The surface covered by this nanobody comprised one face of a helix near the target's N-terminus, several loops, short stretches of strand and the C-terminal tail. It belonged to a bacterial CMP/dCMP-type deaminase domain-containing protein, possibly represented here by just one domain. All structures and binding effects below were computed, and only experiment could confirm them.

Target sequence: MKIIHKTIRKSYANWNPNPLIRCYHYAAAFDGNKMICFTQNNPIKTHARAYRIGEQFNLPKYKEYPYVHAESHLISKLLDRYNTIDPNWSICVIRINRKGLILGSKPCDNCSKLLKAVGLESVYYSTDDGNFVDSDSNYLILS

Starting nanobody: QVQLVESGGGLVQPGRSLRLSCAASGYILELHETAWYRQAPGKQRELVASIVPNDNTDYADSVKGRFTISRDNGKNTVYLQMNSLKPEDTAVYYCNVNQSSYWGQGTQVTVSS

This is the structural model for those sequences.
Amino acid sequence: MKIIHKTIRKSYANWNPNPLIRCYHYAAAFDGNKMICFTQNNPIKTHARAYRIGEQFNLPKYKEYPYVHAESHLISKLLDRYNTIDPNWSICVIRINRKGLILGSKPCDNCSKLLKAVGLESVYYSTDDGNFVDSDSNYLILS
Amino acid sequence: QVQLVESGGGLVQPGRSLRLSCAASGYILELHETAWYRQAPGKQRELVASIVPNDNTDYADSVKGRFTISRDNGKNTVYLQMNSLKPEDTAVYYCNVNQSSYWGQGTQVTVSS
């Protein structure tokens, strides 16, 4: 639960609604309860980053559609910083709309394949009702 | 068990003030958008005011300048301060978290001329 609370607080600290942006996706990586990286989606950049991930992990859809989601951005930054991905790390993903509502953020098929390919099993993501699901599909009501 | 409990409603004269309270069991209100809605008899429920975790607020035009939404994180409570009340503010007031499908009983506000 501390992972989820920290992700929510960090995300809203960076949330600055803009009428031109429909959704705000955030992803955070944790070693235990310590946040070691935090990213957001980049709708305008960075084909090179997504393309590199597709090459390194043999994920052809990142090569065909090299756009940056919060999850792929996070993996890229972790590899840049640590040169590896520790399987004991946890990932928390959240989506917030322009009105400040927490909405569903289940990783897409490409990002799910990426997370499996790098060996990350502990994944938390938000649901449309503002709660979370863990990697064992347990529904987590924030309390 | 998640519960939302609204309180602080009552019968008041026009021009007076009330403060509504919203308490949630099993939620940490500082982690979500929380909003006040109201529903008069025979009308649709309408948004009155909202507050998000970074304290950004929003208001319906009909209450702007008269109503103030706030949050006390230490008490895990969201408030609606309602000043300069008018008969058209008469409604049942509900709080809601993240536009969920769960609604409490609400609290009645009646402004009689």

Residues are numbered sequentially along each chain, without an antibody numbering scheme. At the outset, the binder's CDR1 reached from the target's helix (H5, I8, R9) to its G130 and its tail (L142, S143). CDR2 lay against target Y12, W15 and G100, and CDR3 against target L101 and I102. Each variant was made from the best design so far, the incumbent, and compared with it.

The binder change L31→I was predicted to impair binding. Leucine in this CDR1 position had rested against H5, I8 and R9 of the target helix, whereas isoleucine kept only the first two. The isomers are similarly hydrophobic, so the likely cause was shape: isoleucine branches closer to the backbone and fills the space differently.

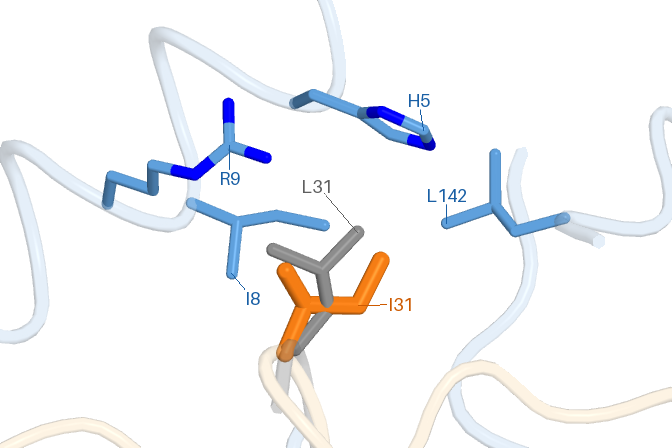
L31→I beside target H5, I8, R9 and L142, with the old side chain in gray, the new one in orange and target residues in blue. In every panel, a dashed line is a polar contact in that particular model; only those that persist from model to model count as bonds in the text.

With I28→L/E30→G/H32→Y/D55→G, the modelled interface was about as good as before, and the incumbent stayed. Tyrosine preserved the histidine's hydrogen bond to the target G130 backbone and added packing against target I102. Meanwhile G30 gave up the salt bridge to target R9, and L28 only grazed the tail and helix. Position 55 had no lasting contact in either form. Gains and losses may have cancelled.

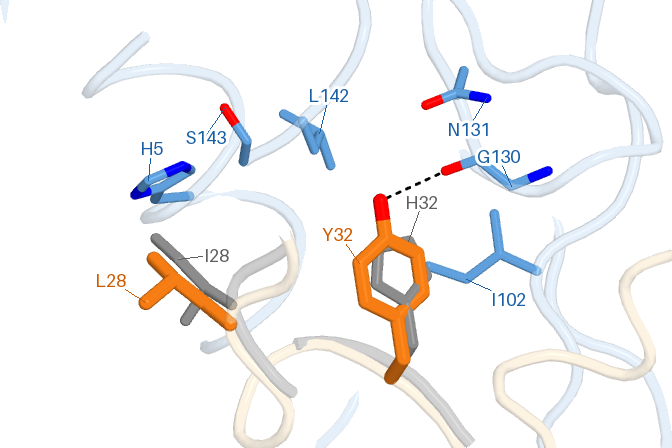
H32→Y and I28→L with target H5, I102, G130, N131, L142 and S143.

E33→P was expected to help, and became the incumbent. Glutamate had touched only target L101, while proline lay against G100, L101 and I102. Binder N98 also gained a hydrogen bond to the target D128 backbone. A compact, uncharged ring plausibly suited this nonpolar stretch better than a carboxylate did, and it may also have steadied CDR1.

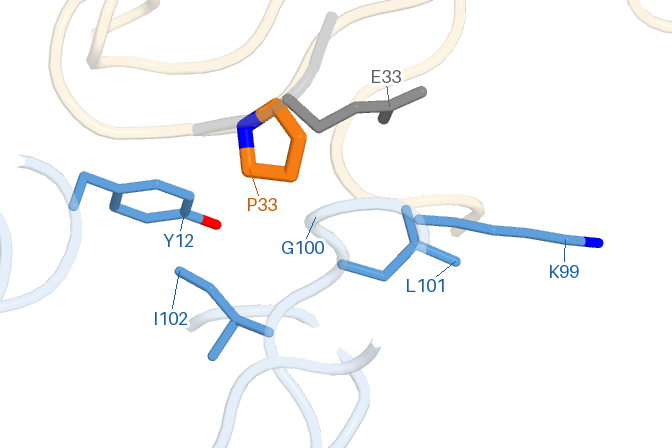
E33→P with target Y12, K99, G100, L101 and I102.

The variant N54→I/N98→K was expected to be a much weaker binder. In CDR2, isoleucine still met target Y12 but could not replace the asparagine's hydrogen bond to its backbone. In CDR3, N98 had bonded to the backbones of target I102 and D128 and packed against I102, D129 and G130; lysine merely leaned on L101. Binder H32 and P33 lost contacts too. Both changes removed backbone bonds, so their shares of the damage could not be separated.

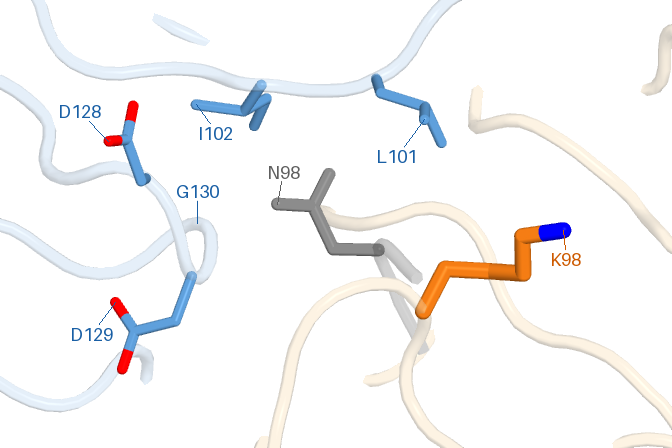
N98→K with target L101, I102, D128, D129 and G130.

For I28→D/N98→S, the modelled interface deteriorated sharply. Aspartate remained against target S143, but serine retained only a contact with target G130, apparently too short to make the asparagine's two backbone bonds. Binder H32 shifted its hydrogen bond from target G130 to L142, and binder N56 gained contact with target W15. These adjustments evidently did not compensate.

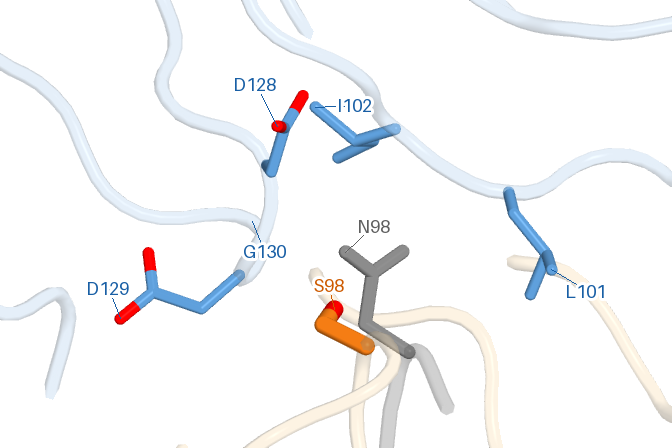
N98→S with target L101, I102, D128, D129 and G130.

S101→G in the binder's CDR3 made no appreciable difference by the score and was not kept. Neither serine nor glycine held a steady contact with the target, so the hydroxyl had little to contribute.

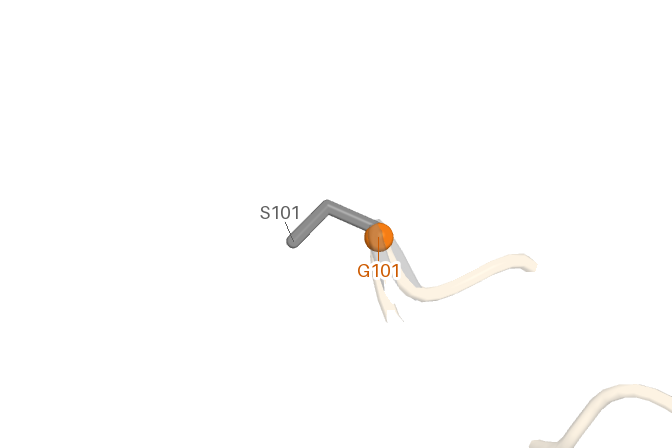
S101→G, with no target residue near enough to be drawn.

E30→D/L31→Q was predicted to impair binding severely. The shorter acid only brushed target R9, forfeiting the salt bridge. Glutamine formed a hydrogen bond to target H5 but abandoned the leucine's packing against I8 and R9. One new polar bond seemed a poor exchange for an ion pair and a hydrophobic fit along the helix.

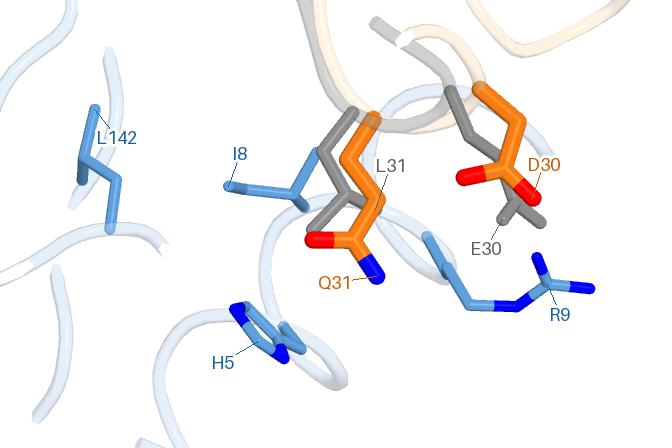
L31→Q and E30→D with target H5, I8, R9 and L142.

The combination L31→H/P33→I/N98→Y/Q99→L was far inferior by the score. The complex could not be placed with confidence, so no new contacts could be read. The replaced residues had gripped the target helix, the G100–I102 loop and the D128 backbone, and disturbing so many supports at once may have been too much.

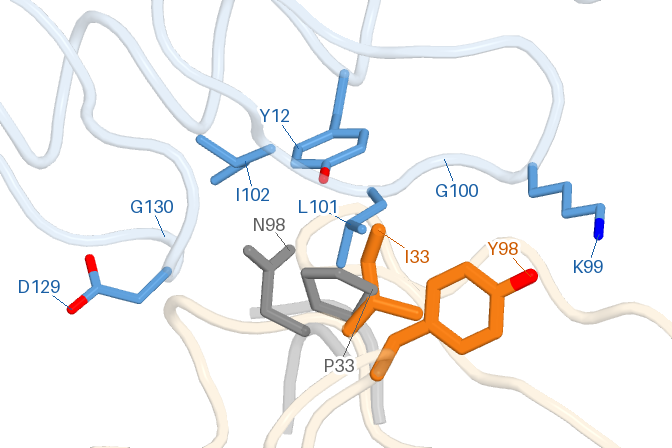
N98→Y and P33→I with target Y12, K99, G100, L101, I102, D129 and G130.

P33→V/N54→S was expected to hurt greatly. Valine kept target G100 and L101 but lost I102, and serine stayed beside target Y12 without bonding to its backbone. The losses spread: binder H32 released its bond to target G130, and binder N98 lost both its bond to D128 and its packing against I102. This suggested that the binder's loops depended on one another for their placement.

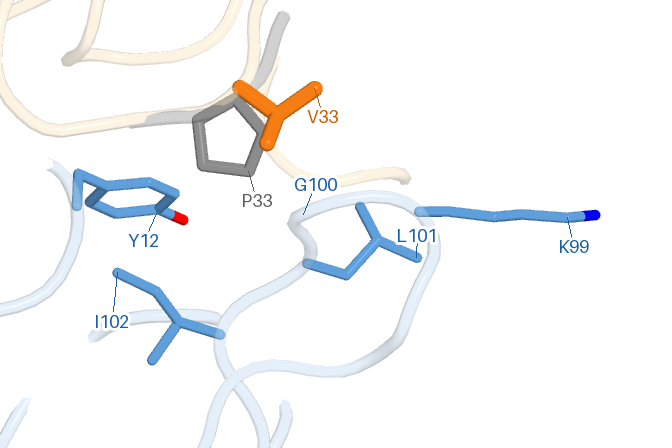
P33→V with target Y12, K99, G100, L101 and I102.

With I28→L/E30→D/H32→V/P33→H, the modelled interface improved, and all four changes were carried forward. L28 kept contact with target S143 and formed a main-chain hydrogen bond with target L142, while binder Y27 came to rest on I141 and L142. Here D30 did maintain the salt bridge to target R9. V32 had no lasting contact, H33 covered target G100 and L101 but not I102, and binder N98 gained packing on L101 while losing its D128 bond. A closer fit of CDR1 along the tail may have outweighed the losses, though no single change could be credited.

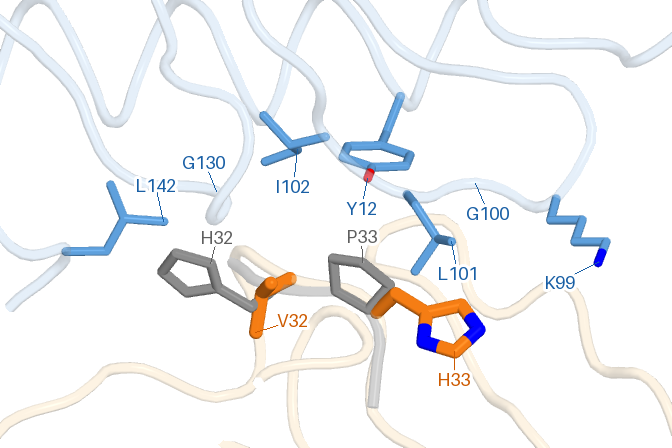
P33→H and H32→V with target Y12, K99, G100, L101, I102, G130 and L142.

S100→T in the binder left predicted binding essentially unchanged, and the incumbent stood. Threonine reached target D129, where serine had made no steady contact. An extra methyl group beside an acidic residue presumably offered little.

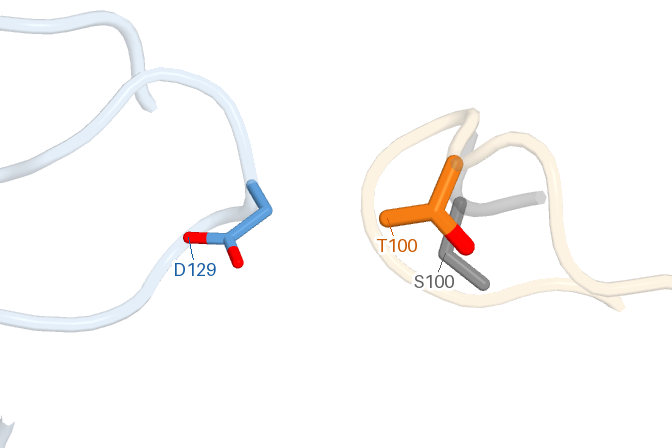
S100→T next to target D129.

Y27→Q/N98→F was expected to give a far weaker binder. Glutamine held target L142 but lost I141, and the main-chain bond from binder L28 to L142 disappeared. Phenylalanine, with no polar group to bond to the target I102 backbone, surrendered the asparagine's contacts and only skimmed D129. The hold on both tail and loops had loosened.

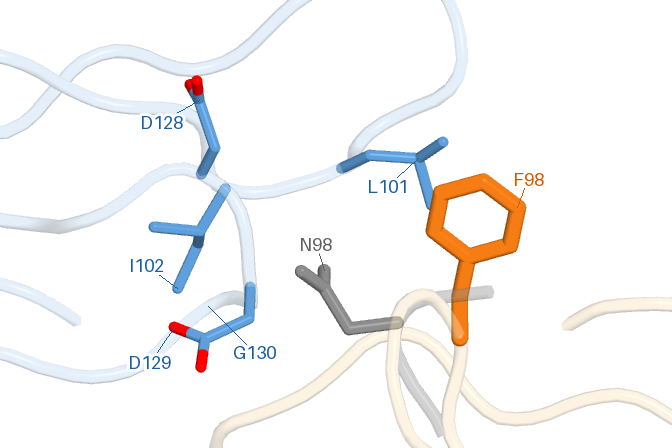
N98→F with target L101, I102, D128, D129 and G130.

N54→S on its own was about level by the score and was not adopted. Serine still lay against target Y12 but lost the hydrogen bonds to the Y12 and W15 backbones, which thus appeared dispensable here. This cast suspicion on valine in the earlier P33→V/N54→S variant, although the background had since changed.

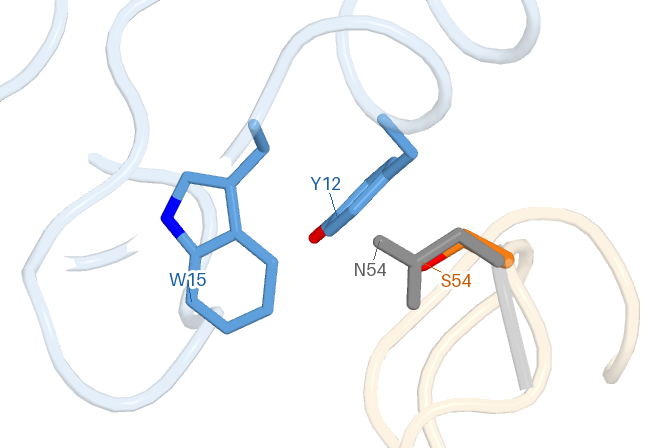
N54→S with target Y12 and W15.

Q99→E/S101→G was predicted to improve binding, and this variant took over as the incumbent. Glutamate packed against target L101 just as glutamine had, and glycine made only glancing contact with target D129. The gains lay nearby: binder N98 recovered its bond to the target D128 backbone, and binder Y102 bonded to target N131, although N54 lost its bond to target W15. CDR3 may have settled into a better position. S101→G had been neutral in an older background, which hinted at a role for glutamate without isolating it.

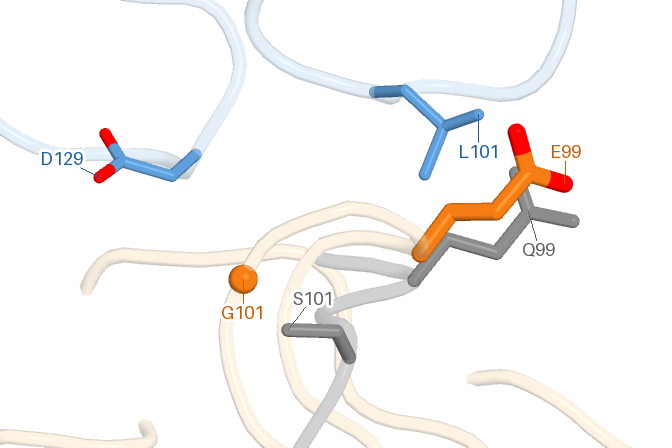
Q99→E and S101→G with target L101 and D129.

Under Y27→R/N98→L, the modelled interface deteriorated badly. Arginine bonded to target N131 and the L142 backbone but gave up the tyrosine's bond to the G130 backbone and its packing on I141. Leucine, similar in size to asparagine but nonpolar, lost both backbone bonds and touched only target G130. Binder L28 and Y102 also lost their hydrogen bonds, while N54 regained its bond to target W15. Size alone seemed insufficient at position 98, though the arginine may have shared the blame.

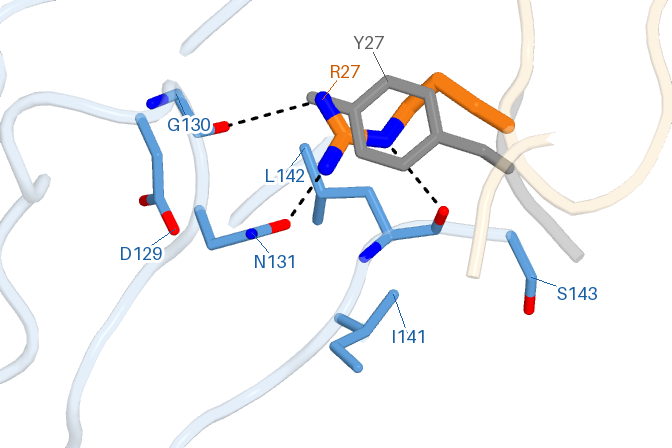
Y27→R with target D129, G130, N131, I141, L142 and S143.

N56→W was expected neither to help nor to hurt, and was set aside. The indole extended this CDR2 position's contact from target W15 to P17, and binder N54 bonded to the W15 backbone again. The contacts did not explain why this brought no benefit.

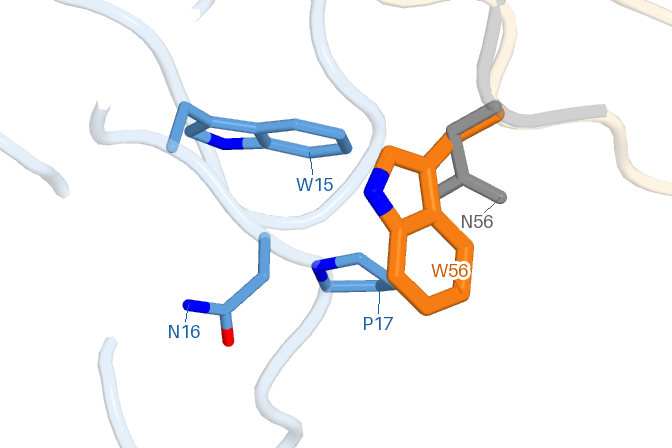
N56→W with target W15, N16 and P17.

N56→M gave a variant of about the same predicted strength as the incumbent, which remained. Methionine also spanned target W15 and P17. With both an aromatic and a flexible side chain giving this result, added hydrophobic bulk seemed to count for little at this edge.

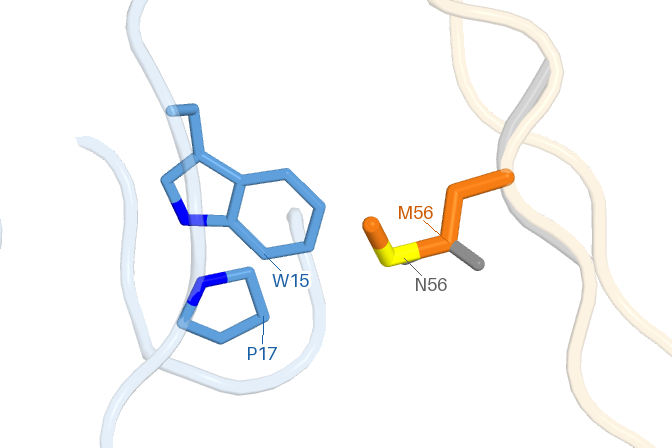
N56→M with target W15 and P17.

G26→S had no clear effect on predicted binding and was not retained. Like glycine, serine only skirted target I141, L142 and S143. Binder V2 picked up a contact with I141, apparently too peripheral to matter.

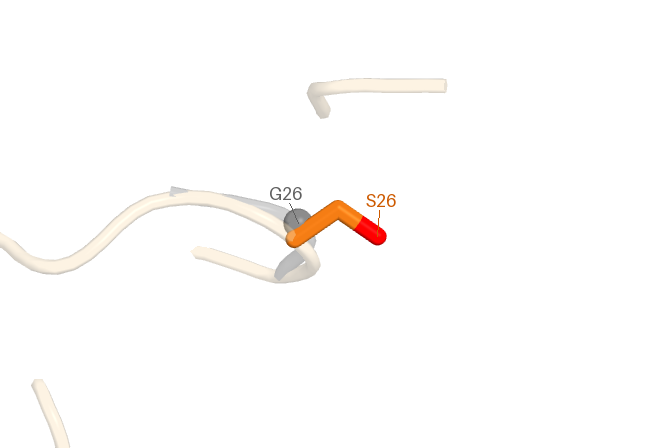
G26→S, with no target residue within drawing range.

The best design overall therefore carried I28→L/E30→D/H32→V/P33→H/Q99→E/S101→G relative to the start. It was far superior to the starting nanobody by the score, and its interface was predicted with confidence.

Final nanobody: QVQLVESGGGLVQPGRSLRLSCAASGYLLDLVHTAWYRQAPGKQRELVASIVPNDNTDYADSVKGRFTISRDNGKNTVYLQMNSLKPEDTAVYYCNVNESGYWGQGTQVTVSS

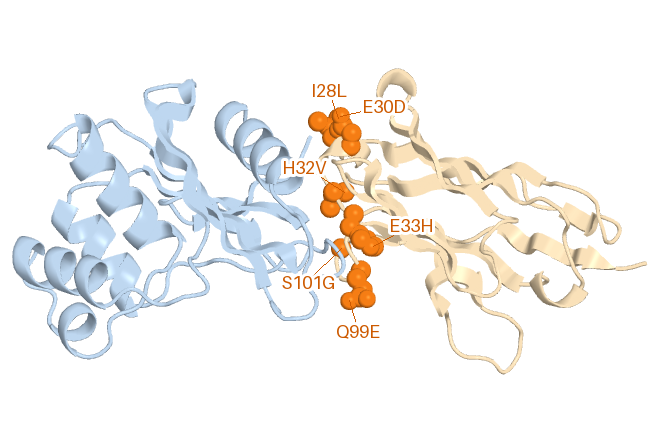
The whole final complex, with the target in pale blue, the binder in pale orange and the side chains that differ from the start as orange spheres.

Taken together, the predictions favored a binder that combined well-fitted packing with hydrogen bonds to the target's backbone. Binder N98 appeared central, its small amide engaging the main chain at target I102 and D128. Every variant that replaced it, whether with lysine, serine, tyrosine, phenylalanine or leucine, fared far worse, although each carried other changes too. Along the target helix, the models preferred leucine at binder position 31, where even isoleucine was inferior. An acid at position 30 paired with target R9, though one variant lost it without net cost. At the target's tail, they favored the ring of binder Y27 against I141 and L142, beside the main-chain bond from L28.

Against target G100 and L101, proline at binder position 33 was preferred to glutamate, and histidine served within the remodelled CDR1. Binder E99 with G101 accompanied a better-bonded CDR3, including the link from Y102 to target N131, while V52, P53 and N54 covered target Y12. The predictions gave little reason to enlarge binder positions 26, 56 or 100. They argued chiefly against replacing N98, putting polar side chains at position 31, or trading the aromatic ring at position 27 for a flexible polar chain.